Side-chain recognition between a nanobody and a Pseudomonas transcriptional regulator

The starting design is a 113-residue nanobody set against a helix and adjoining loop of a Pseudomonas jinjuensis transcriptional regulatory protein (C-terminal; the sequence may be a single domain). All structures and binding outcomes here are predictions from modelling, not measurements.

Target: MTINLSQLCLHREPQRLQLSYDEAELLRAMNEARQHTLSRSEIAEILGRNELYYDARALEKCVSRLRLKIAHTFGCKLIVSVRGHGYRLSQSLSH

Starting design: DVQLQASGGGSVQAGGSLRLSCVASQNIRRFFGMGWYRQVPGSQRERVALIVDGDIDYAGSVEGRFTISRDNAKNSIYLQMNNLKPEDSAVYYCRALSGGSYWGQGTQVTVSS

Numbering is sequential along each chain, not by an antibody scheme. Residues cited from 60 to 77 belong to the target, and all others to the binder.

The nanobody's framework residues Tyr37 and Arg47 meet target His72, with Tyr37 forming a hydrogen bond. CDR2 lies along the helix at Ser64, Arg67, Leu68, Ala71 and His72. Phe32 of CDR1 rests against the target loop at Cys76 and Lys77, while CDR3 reaches the helix end and Gly75. Each step mutates the template, meaning the best design so far.

1. L50Y and L97W enlarge CDR2 Leu50, which lies against Leu68 and His72, and CDR3 Leu97, which covers Ala71 and Gly75. If these mutations are made, the nanobody is predicted to bind far worse. No reliable pose emerges, perhaps because the rings crowd closely fitted sites. The starting design remains the template.

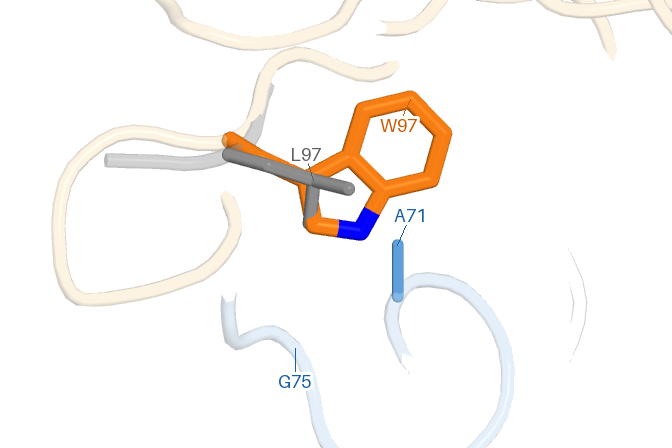
L97W beside target Ala71 and Gly75, with the old side chain gray, the new one orange and target residues blue. Only one of the repeated predictions is pictured each time, with dashes for its possible hydrogen bonds; the text goes by what most predictions agree on, which may be fewer bonds.

2. D53E lengthens CDR2 Asp53, which forms salt bridges with Arg67 and Lys77; G99Y replaces a CDR3 glycine grazing Gly75. Swapped into the template, the pair impairs predicted binding and is dropped. Glu53 keeps both bridges and Tyr99 finds no lasting partner, so the contacts do not explain the loss.

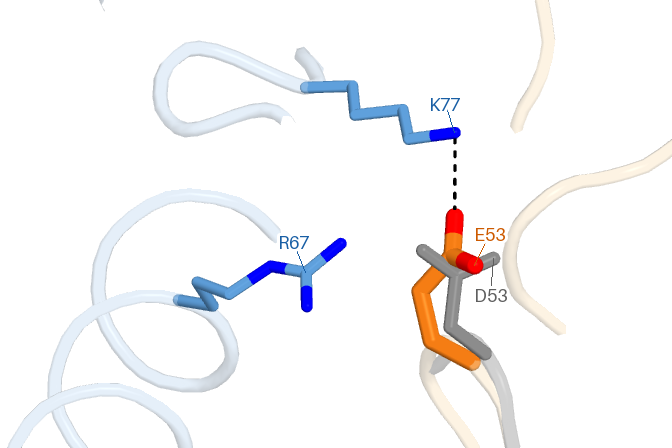
D53E with target Arg67 and Lys77.

3. D55T alters CDR2 Asp55, hydrogen-bonded to Ser64, and L97I reshapes the leucine over Ala71 and Gly75. Owing to these mutations, the modelled complex strengthens, and this becomes the template. Thr55 nestles against Ser64 and Leu68, while Ile97 keeps the leucine's partners. Phe32 gains Arg67 and Ala71, though Asp53 loses its Lys77 bridge. Threonine's methyl group plausibly suits nonpolar Leu68, but either mutation could be responsible.

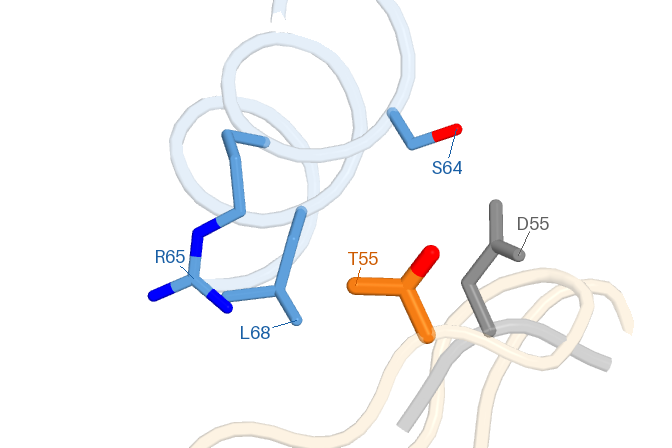
D55T with target Ser64, Arg65 and Leu68.

4. T55S removes a methyl from the threonine against Ser64 and Leu68, and I97L restores leucine over Ala71 and Gly75. The predicted call is reduced binding, so the template stands. Ser55 hydrogen-bonds to Ser64 but leaves Leu68, and Leu97 holds only Ala71. Phe32 gives up its recent contacts, while the Asp53–Lys77 bridge returns. Close packing seems to matter more here than those polar links.

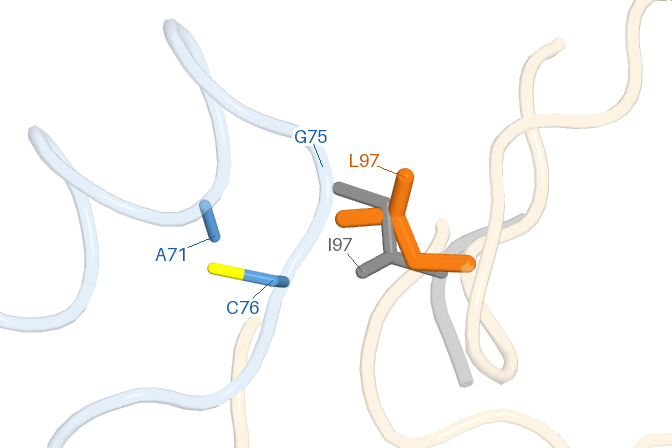
I97L with target Ala71, Gly75 and Cys76.

5. In CDR3, R95T shortens Arg95, which hydrogen-bonds to the His72 backbone, and G100R replaces a glycine skimming Gly75. With these mutations, the nanobody is expected to bind far worse, and both are discarded. The model finds no dependable placement. Threonine probably cannot reach the backbone, although the added arginine may also interfere.

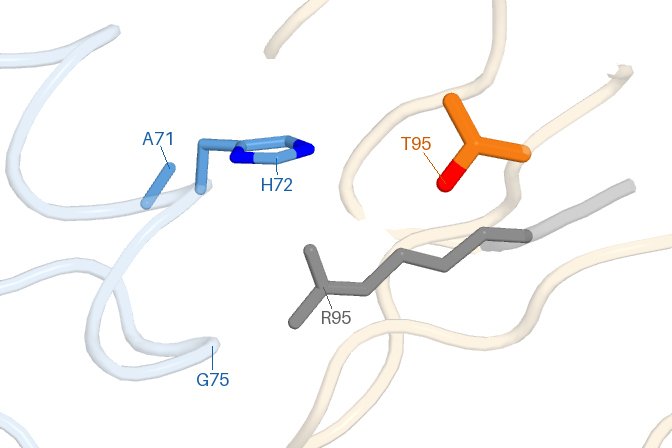
R95T with target Ala71, His72 and Gly75.

6. F32M replaces the ring against Arg67, Ala71 and Lys77, while R95K exchanges the donor to the His72 backbone. Introduced into the template, they sharply impair predicted binding and are not kept. The pose becomes uncertain. Methionine preserves hydrophobicity and lysine charge, so the flat shapes of the original groups may matter.

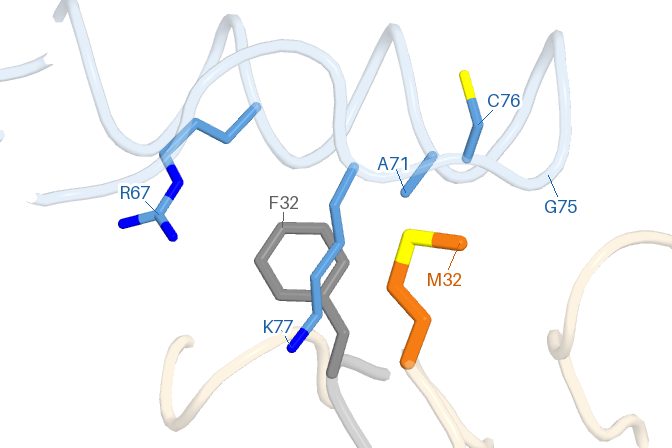
F32M with target Arg67, Ala71 and loop residues Gly75 to Lys77.

7. R30S shortens a CDR1 arginine with no stable target contact, and S101E changes a CDR3 serine brushing Gly75. Owing to the pair, the computed complex strengthens, giving a new template. Ser30 stays uninvolved, Glu101 settles against Gly75, and Ile97 adds Cys76. Fuller coverage of the loop may help, as may a more negative binder facing a basic patch; the two mutations' shares are unknown.

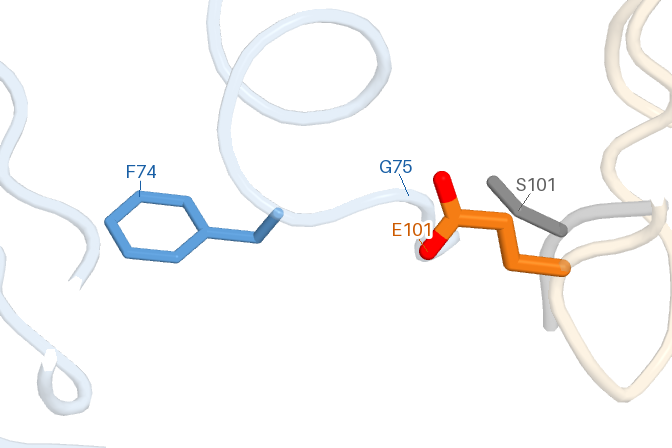
S101E with target Phe74 and Gly75.

8. I56S and D57G both trim CDR2. Ile56 only grazes Arg65 and Leu68, whereas Asp57 lies against both and now forms a salt bridge with Arg65. The prediction is greatly reduced binding, and the template is retained. No convincing pose remains. Glycine cannot supply the bridge and may loosen the backbone.

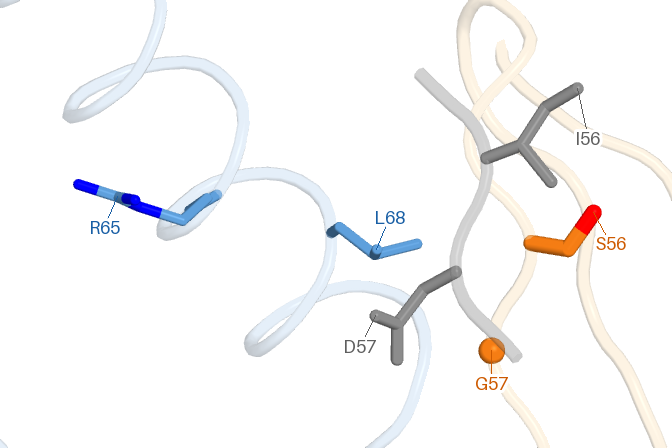
D57G and I56S with target Arg65 and Leu68.

9. R95V removes the arginine bonded to the His72 backbone, and E101Y replaces the glutamate against Gly75. If both are made, the nanobody is predicted to bind far worse, so neither is kept. Its placement is unresolved. Valine has no side-chain donor, which plausibly contributes.

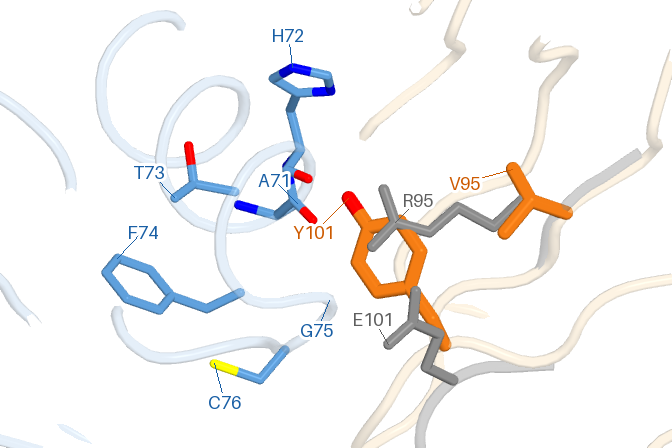
E101Y and R95V, laid onto the earlier design's pose, with target Ala71 through Cys76.

10. L50I shifts the branch of the leucine against Leu68 and His72; I97H replaces the isoleucine spanning Ala71, Gly75 and Cys76. Swapped in, they severely impair modelled binding and are set aside. There is no trustworthy pose. A polar imidazole may suit this patch poorly, and isoleucine may not match leucine's fit.

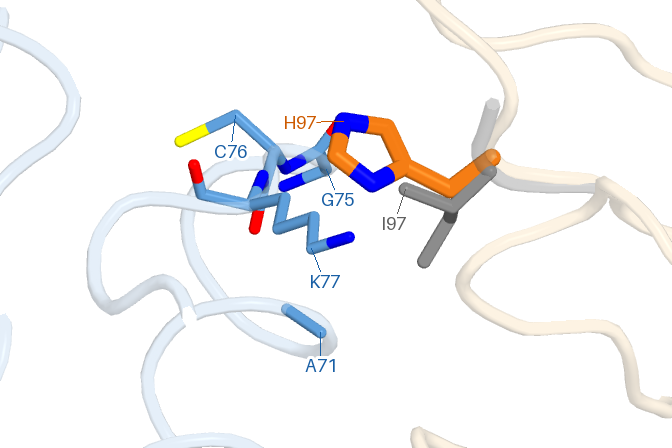
I97H, laid onto the earlier design's pose, with target Ala71 and Gly75 to Lys77.

11. F32V shrinks the ring now lying against Arg67 and Lys77, and R95L replaces the His72 backbone donor. Owing to these mutations, the predicted complex weakens greatly, and the template stays. Docking is uncertain, possibly because both an aromatic surface and a hydrogen bond are removed.

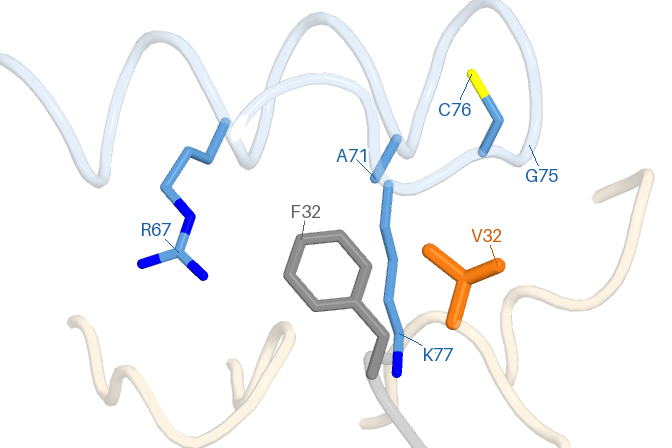
F32V with target Arg67, Ala71 and Gly75 to Lys77.

12. I56S and G100D change marginal residues, Ile56 near Arg65 and Leu68 and Gly100 near Gly75. The predicted call is reduced binding, and the pair is dropped. Ser56 still brushes Leu68 and Asp100 brushes Gly75, so contacts explain little. This milder loss with I56S suggests that D57G contributes substantially in step 8.

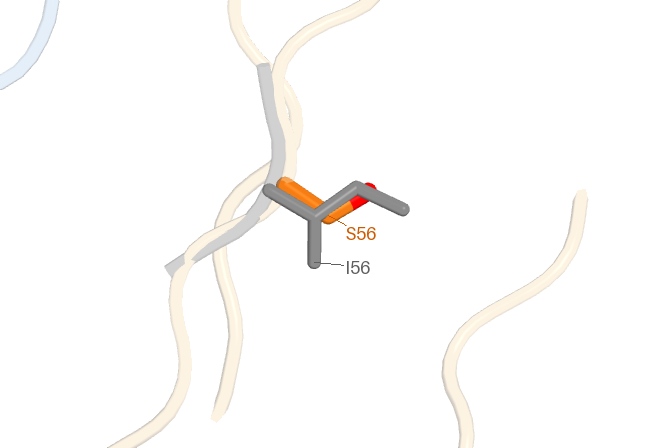
I56S, with no target residue close enough to be drawn.

13. L50I again alters the leucine against Leu68 and His72, while D53L removes the aspartate bridging to Arg67. With both, the nanobody is expected to bind far worse, leaving the template unchanged. No clear pose is found. Leucine cannot pair with a positive charge, though L50I may share the cost.

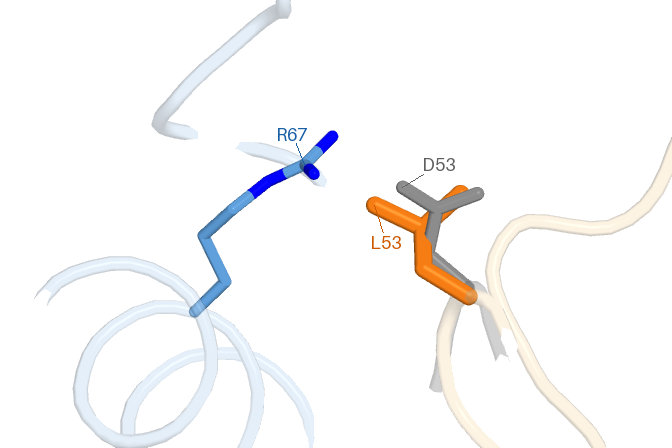
D53L, laid onto the earlier design's pose, with target Arg67.

14. D53Q neutralizes Arg67's salt-bridge partner, and G100T enlarges the glycine skirting Gly75. Placed in the template, they impair predicted binding and are discarded. Gln53 and Thr100 touch Arg67 and Gly75, respectively, only lightly, and binder Val52 loses Ala71. The missing charge may matter, but since glutamate also fares worse in step 2, length could too.

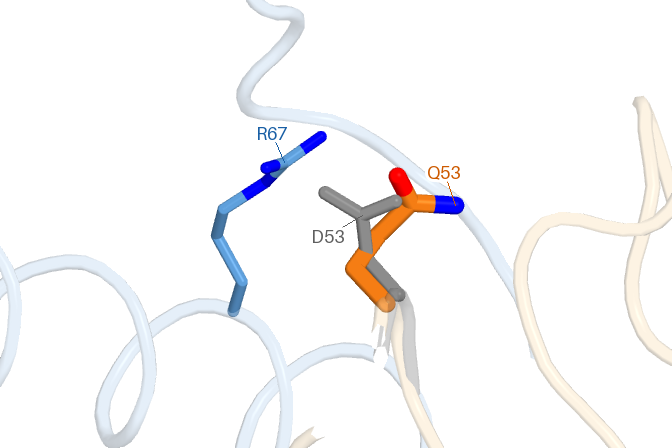
D53Q with target Arg67.

15. L50V shortens the leucine against Leu68 and His72, and G100F adds a ring at the glycine near Gly75. Owing to the pair, the modelled complex weakens greatly, and neither is retained. Val50 scarcely reaches Leu68, and Phe100 has no steady partner. Arg47 loses His72 and Glu101 loses Gly75, suggesting that the disturbance spreads across the interface.

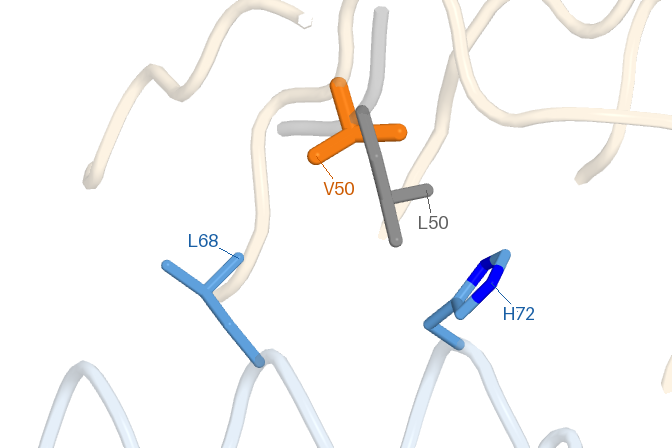
L50V with target Leu68 and His72.

16. T55W enlarges the threonine against Leu68, and I97L changes the isoleucine over Ala71, Gly75 and Cys76. The prediction is much reduced binding, so the template holds. No reliable arrangement appears. Because Leu97 allows a pose in earlier designs, crowding by tryptophan is the likelier cause.

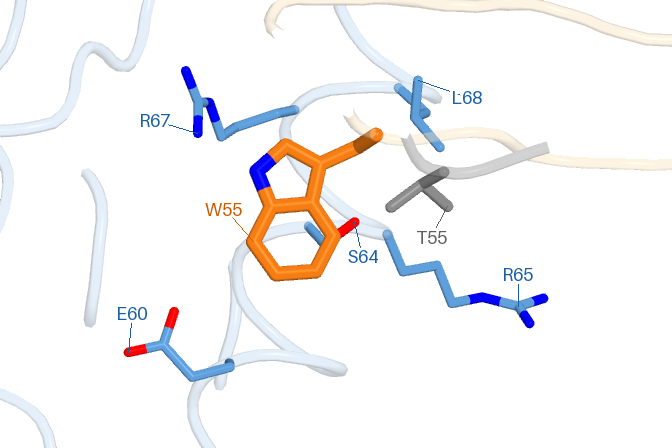
T55W with target Glu60, Ser64, Arg65, Arg67 and Leu68.

17. D57F replaces the aspartate that bridges to Arg65 and meets Leu68; R95Y replaces the His72 backbone donor. If these are made, the nanobody is predicted to bind far worse, and they are not carried forward. The pose is indeterminate. Rigid rings probably cannot reproduce these polar interactions.

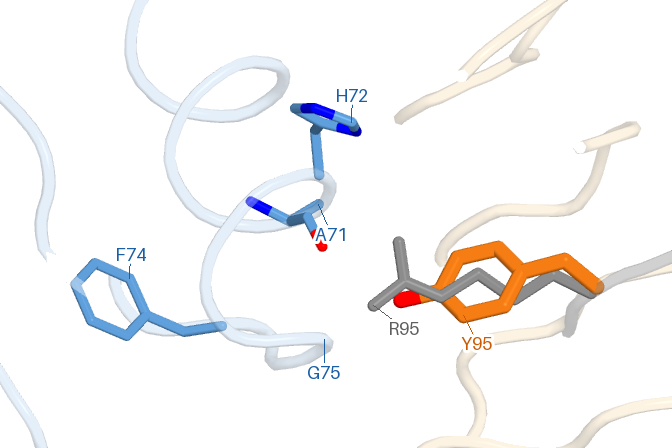
R95Y, laid onto the earlier design's pose, with target Ala71, His72, Phe74 and Gly75.

18. F32D puts an acid in place of the ring against Arg67 and Lys77, and R95S shortens the arginine bonded to His72. Swapped into the template, they strongly impair computed binding and are dropped. No settled pose results. Any attraction to the basic neighbours apparently fails to offset the lost ring and long donor.

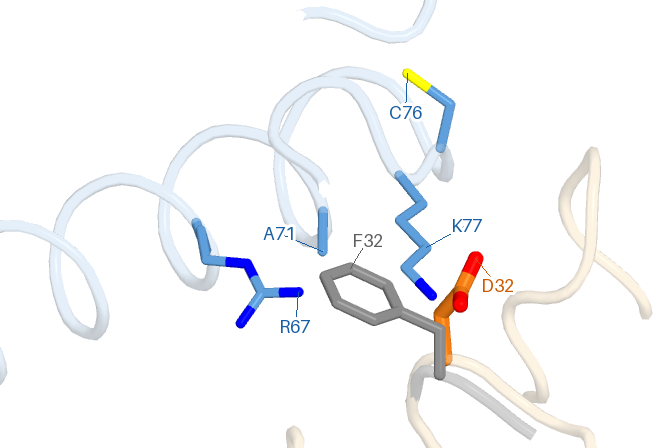
F32D, laid onto the earlier design's pose, with target Arg67, Ala71, Cys76 and Lys77.

19. T55M lengthens the threonine against Leu68, and R95K substitutes lysine for the His72 backbone donor. Owing to these mutations, the predicted complex weakens greatly, and the template stands. Placement is again uncertain. As in step 6, positive charge alone may not replace guanidinium, though methionine could also crowd the helix.

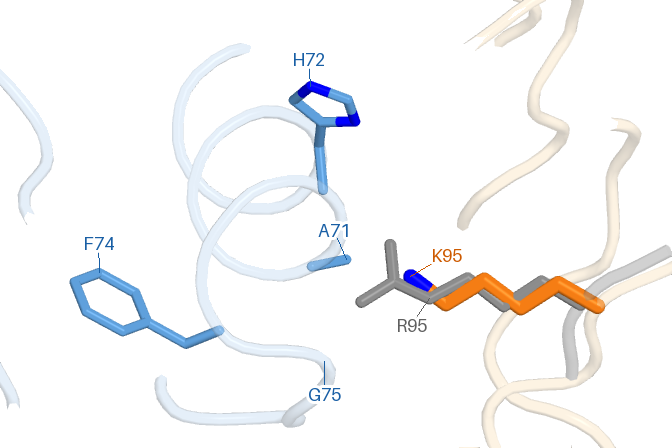
R95K with target Ala71, His72, Phe74 and Gly75.

The best design is that of step 7, carrying R30S, D55T, L97I and S101E. It is predicted to bind far better than the start, with moderate confidence in the interface.

Final design: DVQLQASGGGSVQAGGSLRLSCVASQNIRSFFGMGWYRQVPGSQRERVALIVDGTIDYAGSVEGRFTISRDNAKNSIYLQMNNLKPEDSAVYYCRAISGGEYWGQGTQVTVSS

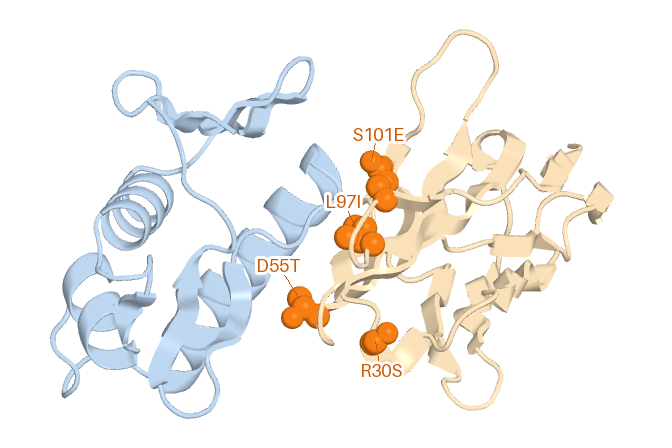
The final complex, target pale blue and binder pale orange, with side chains that differ from the start as orange spheres.

The predictions favor a close, mostly aliphatic fit: Leu50, Val52 and compact Thr55 around target Leu68, and Ile97 across Ala71, Gly75 and Cys76. Asp53 and Asp57 supply short acids for target Arg67 and Arg65, Phe32 lays a ring against Arg67 and Lys77, and Glu101 covers Gly75, favored together with Ser30. Target His72 is held by Leu50, the unvaried Tyr37 and Arg47, and a backbone hydrogen bond from Arg95.

Every variant lacking Arg95 or Leu50 is predicted to bind far worse. The predictions also disfavor bulky rings at 55 and 97, loss of either aspartate, and side chains at Gly99 or Gly100. Since mutations always come in pairs, these preferences are inferences, especially for Phe32, which changes only alongside Arg95.